User: The target is the putative HTH-type transcriptional regulator YxaF, from Pseudomonadota.

Target sequence: MTNATPVSHQLTPSPPRGQARRALLDAAIKLVRRQGWAATTVDELCSSAGVTKGAFFHHFPSKEALGVAAAKHWVEVIGPFFAEGGDTRLSDPLDRIFAYLDFRAEIAKAPLDVATCFAGTLVQEVFASSAPIRDACGATIRALVEPLTEDFRAAIESHGAPAGVTAESLAIYTHTVFQGGFVMAKAENDAAPLIDAIAQLKRYIALLFGRAHP

Starting minibinder: NKYEEAEKIIDEVIKEVQEEVEDGELDDDDALDEALDRIEKKFKKKFGDILSKDEIDKMFDYVKKRVKKYKDHELVQPLIRVLLRNLFKAKV

In silico complex, binder last:
């Protein structure tokens, strides 16, 4: 894209004053899901966000500091979005869980670099090389599963506790299925393994609670 | 069944609007509203025997209100599908 044409053709517009930090965090979430952490440079983050390196280092003393902040930003952005796809009108918490899983299956049909979990992608790459980012990703994942933990707790209260599980273990298992499904989907370059994994998870949960196949 | 027909309408319209935006026939800024308007028209035509015009109007007013802040969200299409599916299931 290097040519003699006007520079404006190749530039991301500068964000409004006071939004440079947010633009950098949004750029990180996009680029890391697309190409990974190591391949995402400070220069690319700045170019994508429409900011200078000076503005970058004003907000983040290092790329690692950006990574920590981006993990926190991820839950703030995607958490409310996941809540929009839920069906809070359903009085039975087990039905709410199934509706949530159906929504996650719809998300899985989007391009993988858009559908994938930022925190899951990031932690897999950097768990050994950046404890601060690993810990931030862990906290982010725990925060993302908490509403689901609440629904499982309510389901156990309403329907009885299946043997060998807790609300917490089921919520973590559900997220484990999502992350493993993304691994398989990326390996095949095809969402089908993830969509199937979610379908099997719904069947497993239905069997646990003695519910007819959803 | 009626659920499968509703899903088919939603998928077909979203695909049509996406292609029109890619082809330059429709402004990307108008895509969300245009998709919802087309789906609403098709729901009124297809399901008028089981849902009143007022019920369909309320359904689409709800969805439009919920998705407005996500107009540019990269996952807005899955959200539209799920919201319409859930509302259709509740009415039918």
């Amino acid at each position: 894209m290097t040519n003699a044409t006007p520079v404006s053709h190749q530039l991301t517009p500068s964000p409004p004053r006071g939004q440079a930090r947010r633009a950098l965090l949004d750029a990180a979430i996009k680029l890391v899901r697309r190409q990974g952490w190591a391949a995402t440079t400070v220069d690319e983050l700045c170019s994508s966000a429409g900011v200078t390196k000076g503005a970058f280092f004003h907000h983040f003393p290092s790329k690692e500091a950006l990574g920590v902040a981006a993990a926190k930003h991820w839950v703030e952005v995607i958490g409310p979005f996941f809540a929009e796809g839920g069906d809070t009108r359903l009085s039975d918490p087990l039905d709410r869980i199934f509706a949530y899983l159906d929504f996650r299956a719809e998300i899985a049909k989007a391009p993988l670099d858009v559908a994938t979990c930022f925190a899951g992608t990031l932690v897999q790459e950097v768990f050994a090389s950046s404890a601060p980012i690993r810990d931030a990703c862990g906290a982010t994942i725990r925060a993302l599963v908490e509403p689901l933990t609440e629904d499982f707790r309510a389901a156990i209260e309403s329907h009885g506790a299946p043997a060998g599980v807790t609300a917490e273990s089921l919520a973590i298992y559900t997220h484990t299925v999502f992350q493993g499904g993304f691994v398989m989907a990326k390996a095949e370059n095809d969402a089908a393994p993830l969509i199937d994994a979610i379908a099997q998870l719904k069947r497993y949960i239905a069997l646990l609670f003695g519910r007819a196949h959803p | 069944n009626k659920y499968e027909e509703a899903e088919k309408i939603i998928d077909e319209v979203i695909k049509e609007v996406q292609e029109e935006v890619e082809d330059g026939e429709l402004d990307d800024d108008d895509a969300l509203d245009e998709a919802l308007d087309r789906i609403e028209k098709k729901f009124k035509k297809k399901f008028g025997d089981i849902l009143s015009k007022d019920e369909i109007d309320k359904m689409f007013d709800y969805v439009k209100k919920r998705v407005k802040k996500y107009k540019d969200h990269e996952l807005v299409q899955p959200l539209i599908r799920v919201l319409l599916r859930n509302l259709f299931k509740a009415k039918v």

Model: All structures and binding outcomes here are computed predictions, not measurements.

User: What does E74P do? The binder's Glu74, in helix 4, forms a salt bridge with target Arg33 and packs against Val114.

Model: The mutant is predicted to bind about equally well, so the starting design remains the current lead. Proline keeps the Val114 contact without the salt bridge, suggesting that this charge pair is dispensable.

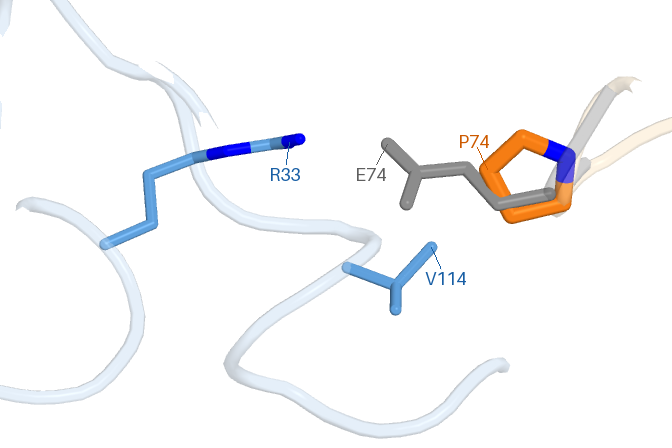
E74P beside target Arg33 and Val114, with the old side chain gray, the new one orange and target residues blue. Only one of the repeated predictions is pictured each time, with dashes for its possible hydrogen bonds; the discussion ignores those that don't recur across predictions.

User: What about H73V with E74I? Besides Glu74, this replaces the binder's His73, which rests on target Phe81.

Model: This is a poorer predicted binder. Val73 touches target Val77 and makes a backbone hydrogen bond to Arg33, while Ile74 meets Ile78 and Phe81. The binder's Leu75 loses Phe81 and Ile107, so the new nonpolar contacts may come at the expense of better ones.

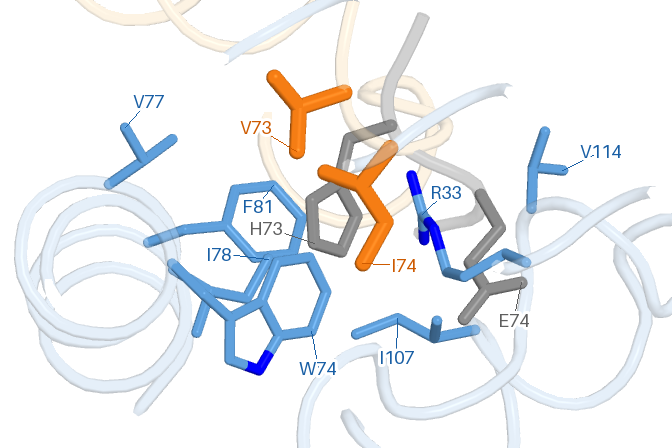
H73V and E74I near target Arg33, Val77, Ile78 and Phe81, with the old binder overlaid on the new pose.

User: And R66K with Y70F? Binder Arg66, in helix 3, makes a salt bridge and a hydrogen bond with target Glu84. Tyr70, in the following loop, lies against Phe81 and Glu84.

Model: Predicted binding is essentially unchanged, and neither is kept. Lysine preserves the salt bridge, while phenylalanine retains the ring contacts and adds target Pro80. The charge and the ring seem to be what matter.

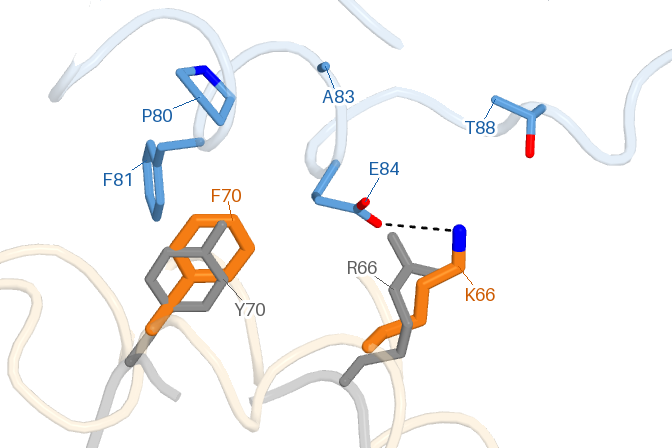
R66K and Y70F with target Pro80, Phe81 and Glu84.

User: How does H73N fare, replacing only the ring that rests on target Phe81?

Model: It is predicted to bind worse. The binder adopts a different pose, with Asn73 just grazing target Arg22 and Val77. Histidine may help seat this design, as both of its replacements accompany rearranged contacts.

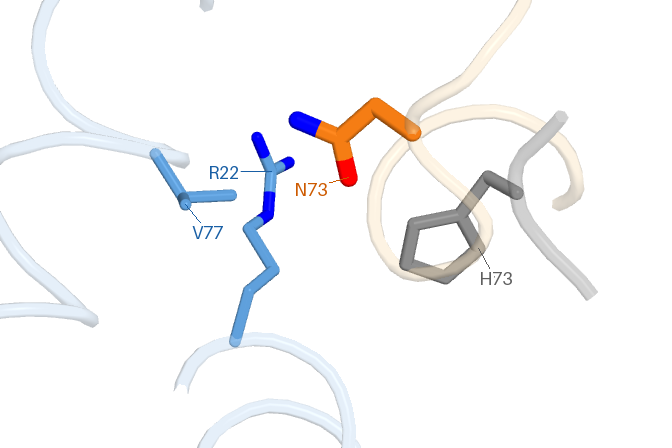
H73N near target Arg22 and Val77, with the old binder superimposed on the new pose.

User: What if R66N replaces the arginine paired with target Glu84?

Model: The result is a poorer predicted binder. Short, neutral asparagine hardly reaches Glu84. Since lysine is tolerated, the lost salt bridge is the likely cause.

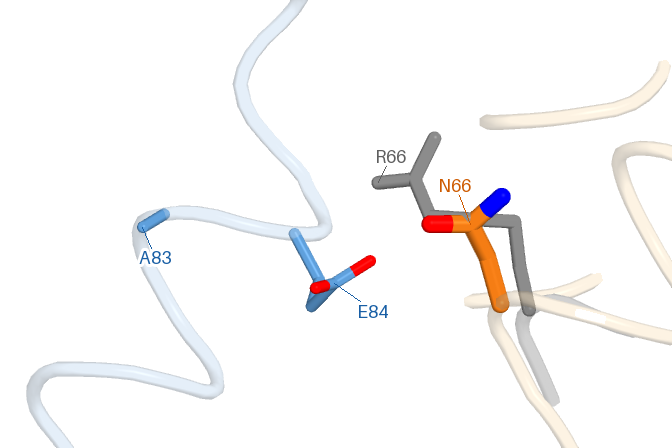
R66N beside target Ala83 and Glu84.

User: Consider L75F with L79E in helix 4. Leu75 sits against target Phe81, Ile107 and Val114, and Leu79 against Phe81, Glu84 and Phe103.

Model: The mutant is predicted to bind far worse. No reliable placement emerges, so its contacts are unknown. A bulkier ring might crowd this largely hydrophobic patch, and glutamate would bring a negative charge near target Glu84, but the two effects cannot be separated.

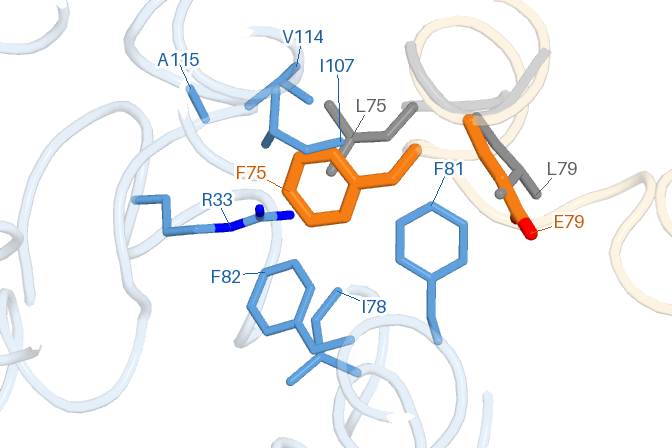
L75F and L79E with target residues including Phe81, Ile107 and Val114.

User: What does R66E do, reversing the binder's charge opposite target Glu84?

Model: It gives a poorer predicted binder. Glu66 lies close to Glu84, probably trading attraction for repulsion. Among the residues tried here, only the positive ones sustain predicted binding.

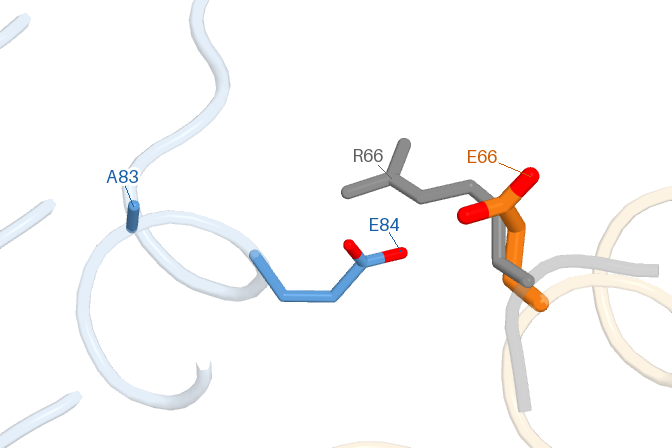
R66E next to target Ala83 and Glu84.

User: And Y70F alone, changing the ring that touches target Phe81 and Glu84?

Model: It is predicted to bind much as the current lead does, and is not adopted. Phe70 covers target Pro80, Phe81 and Glu84, so the hydroxyl appears unnecessary.

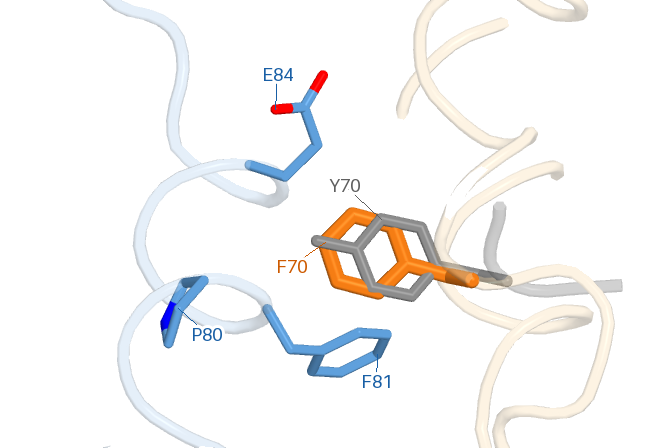
Y70F against target Pro80, Phe81 and Glu84.

User: What about R85Y with A90Q in helix 4? Arg85 packs against target Glu106 and forms a salt bridge with it, while Ala90 only brushes Arg89.

Model: Together they are predicted to bind worse. Tyr85 finds no consistent partner, while Gln90 hydrogen-bonds to target Asp87 and Arg89. Those bonds may not repay the lost charge pair, though neither substitution is tested alone.

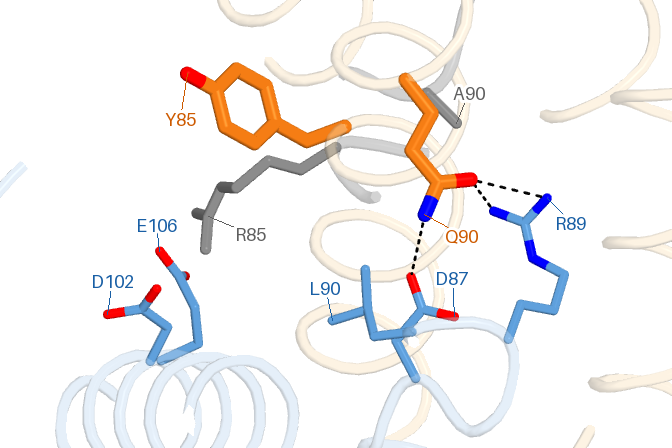
R85Y and A90Q near target Asp87, Arg89 and Glu106.

User: How about Q77F with N86R, also in helix 4? Gln77 has no lasting target contact, and Asn86 skims the target loop at Gly85, Asp87 and Arg89.

Model: This mutant is a better predicted binder and becomes the current lead, carrying both substitutions. Arg86 forms a salt bridge with target Asp87 and hydrogen-bonds to the backbone of Gly85, Gly86 and Ala99. Arginine's reach and hydrogen-bond donors suit such an acidic loop with accessible backbone. Phe77 still has no regular contact, so Arg86 is the likelier contributor, although the pairing leaves that unproven.

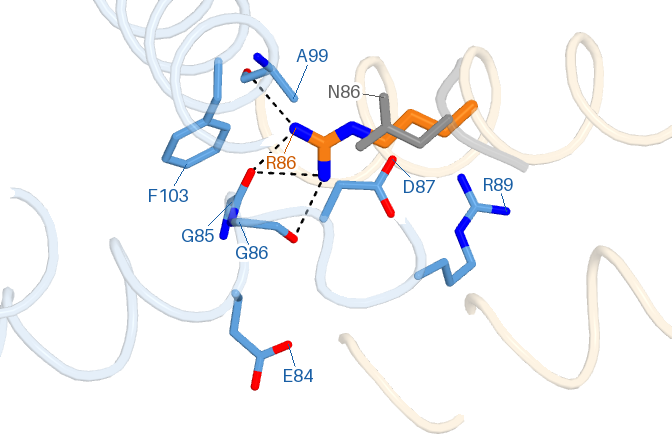
N86R with target Gly85, Gly86, Asp87 and Ala99.

User: What does P78R do? In the current lead, this helix 4 proline only lightly touches target Glu106 and Ile107.

Model: It is predicted to bind better and takes over as the current lead. Arg78 lies along target Glu106, Ile107 and Lys109 and forms a salt bridge with Glu106. Added packing and complementary charge probably explain the gain, and removing proline may also steady the helix. The binder's His73 leaves target Phe81, and Glu74 shifts from Arg33 and Val114 to Pro111, so those earlier contacts seem expendable here.

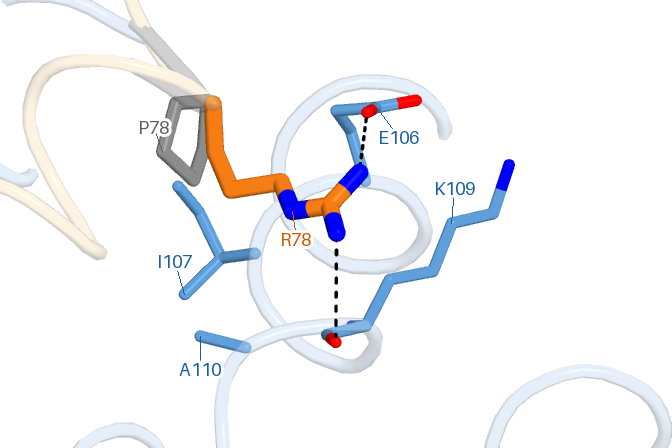
P78R alongside target Glu106, Ile107, Lys109 and Ala110.

User: What about E74D with L75E? The binder's Glu74 now touches target Pro111, and Leu75 touches Phe81 and Val114.

Model: This is a far poorer predicted binder. Asp74 meets target Val114, while Glu75 pairs with Arg33 and lies against Phe81 and Ile107. Placing a charge on that nonpolar surface plausibly costs more than the salt bridge returns. The salt bridges from binder Lys69 to target Glu84 and from Arg85 to Glu106 also disappear.

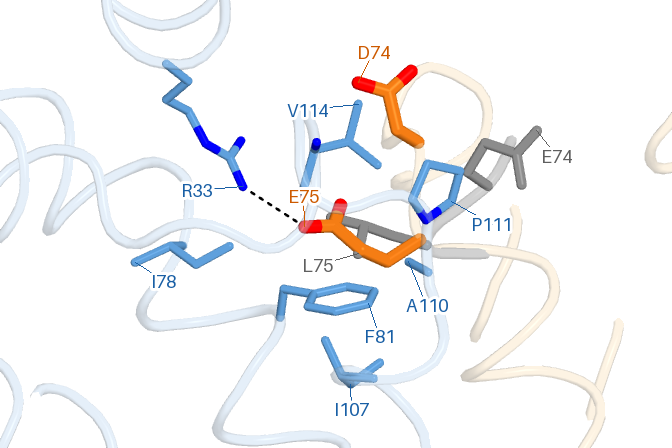
E74D and L75E near target Arg33, Phe81, Ile107 and Val114.

User: And L75R with A90Q? Leu75 rests on target Phe81 and Val114, while Ala90 is at the fringe of Arg89.

Model: The mutant is predicted to bind far worse. Arg75 still touches target Phe81 but approaches the similarly charged Arg33, and Gln90 packs against Arg89. Every mutant replacing Leu75 fares very poorly, suggesting a need for a medium-sized aliphatic side chain, though each also carries another substitution.

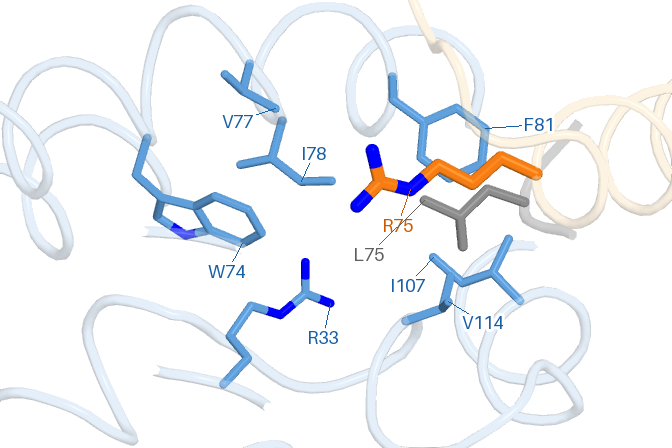
L75R among target Arg33, Phe81, Ile107 and Val114.

User: What happens with Y70F plus E74P? Tyr70 now packs against target Pro80, Phe81 and Glu84 and hydrogen-bonds to Glu84 and the Pro80 backbone. Glu74 touches Pro111.

Model: Predicted binding stays about level, so the current lead stands. Phe70 keeps the packing without the hydrogen bonds, and Pro74 contacts target Val114. Both positions again seem tolerant of these substitutions.

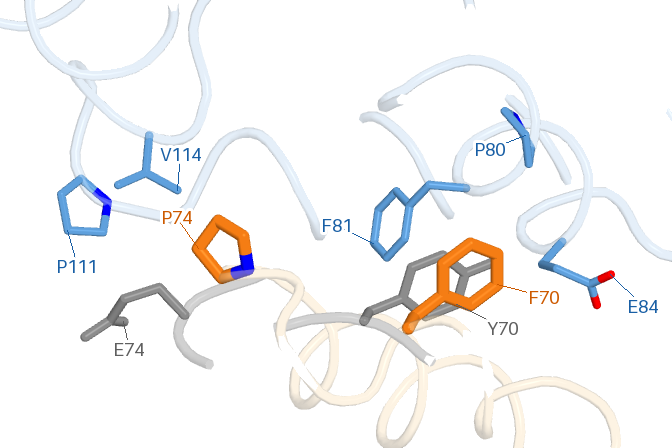
Y70F and E74P with target Pro80, Phe81, Glu84, Pro111 and Val114.

User: And Y70F with R81Q? Tyr70 has those same contacts, while the binder's Arg81, in helix 4, packs against target Glu106 and forms a salt bridge with it.

Model: The pair makes a better predicted binder, and both enter the current lead. Phe70 retains its packing, and Gln81 touches target Glu106 without a salt bridge. Binder Arg78 also reaches target Ala110. Y70F makes little difference elsewhere, which hints at R81Q, but that substitution is never tested alone. The contacts do not clearly explain the gain. Perhaps Arg81 is surplus when Arg78 and Arg85 already pair with target Glu106.

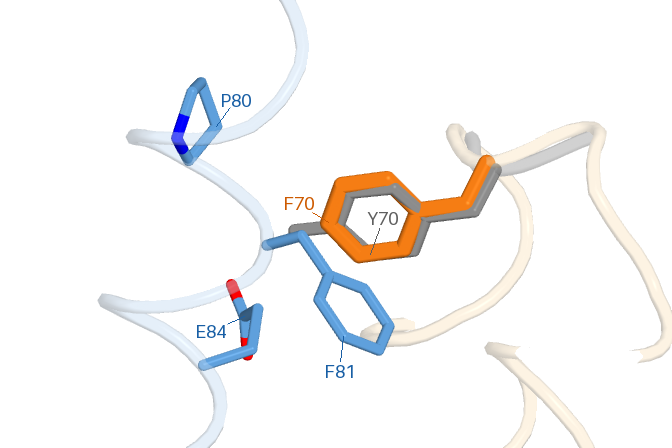
Y70F beside target Pro80, Phe81 and Glu84.

User: Which design is best overall, and what does this target want from a binder?

Model: The best carries Y70F, Q77F, P78R, R81Q and N86R. It is predicted to bind far better than the starting design, with a confidently modelled interface.

Final sequence: NKYEEAEKIIDEVIKEVQEEVEDGELDDDDALDEALDRIEKKFKKKFGDILSKDEIDKMFDYVKKRVKKFKDHELVFRLIQVLLRRLFKAKV

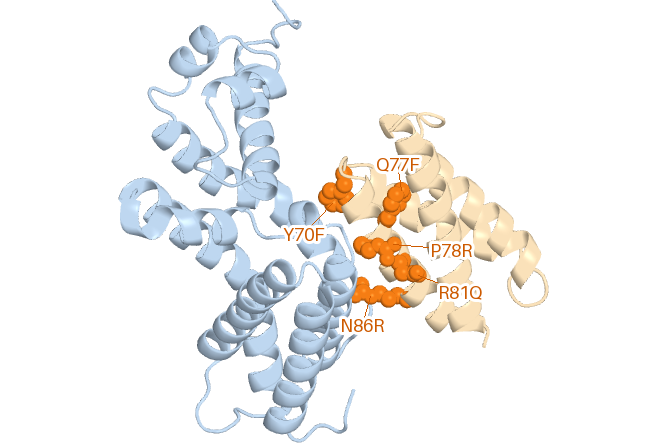
The final complex, with the target pale blue, the binder pale orange and side chains differing from the start as orange spheres.

The predictions favor a hydrophobic center bordered by positive side chains. The binder's Leu75, Leu79 and Val82 cover target Phe81, Phe103 and Val114, while an aromatic ring at binder position 70 lies over Pro80 and Phe81. Around them, arginine or lysine at binder position 66 joins Lys69 in pairing with target Glu84. Arg78 and Arg85 engage target Glu106, and Arg86 reaches Asp87 and the nearby backbone. Binder position 74 is more forgiving, and neutral glutamine serves at 81.

The predictions argue against a short neutral or acidic residue at binder position 66 and, less conclusively, against charge or extra bulk at 75, an acid at 79, or removing Arg85. Replacing His73 risks shifting the pose. A new salt bridge or hydrogen bond is unlikely to help if it disrupts the hydrophobic center.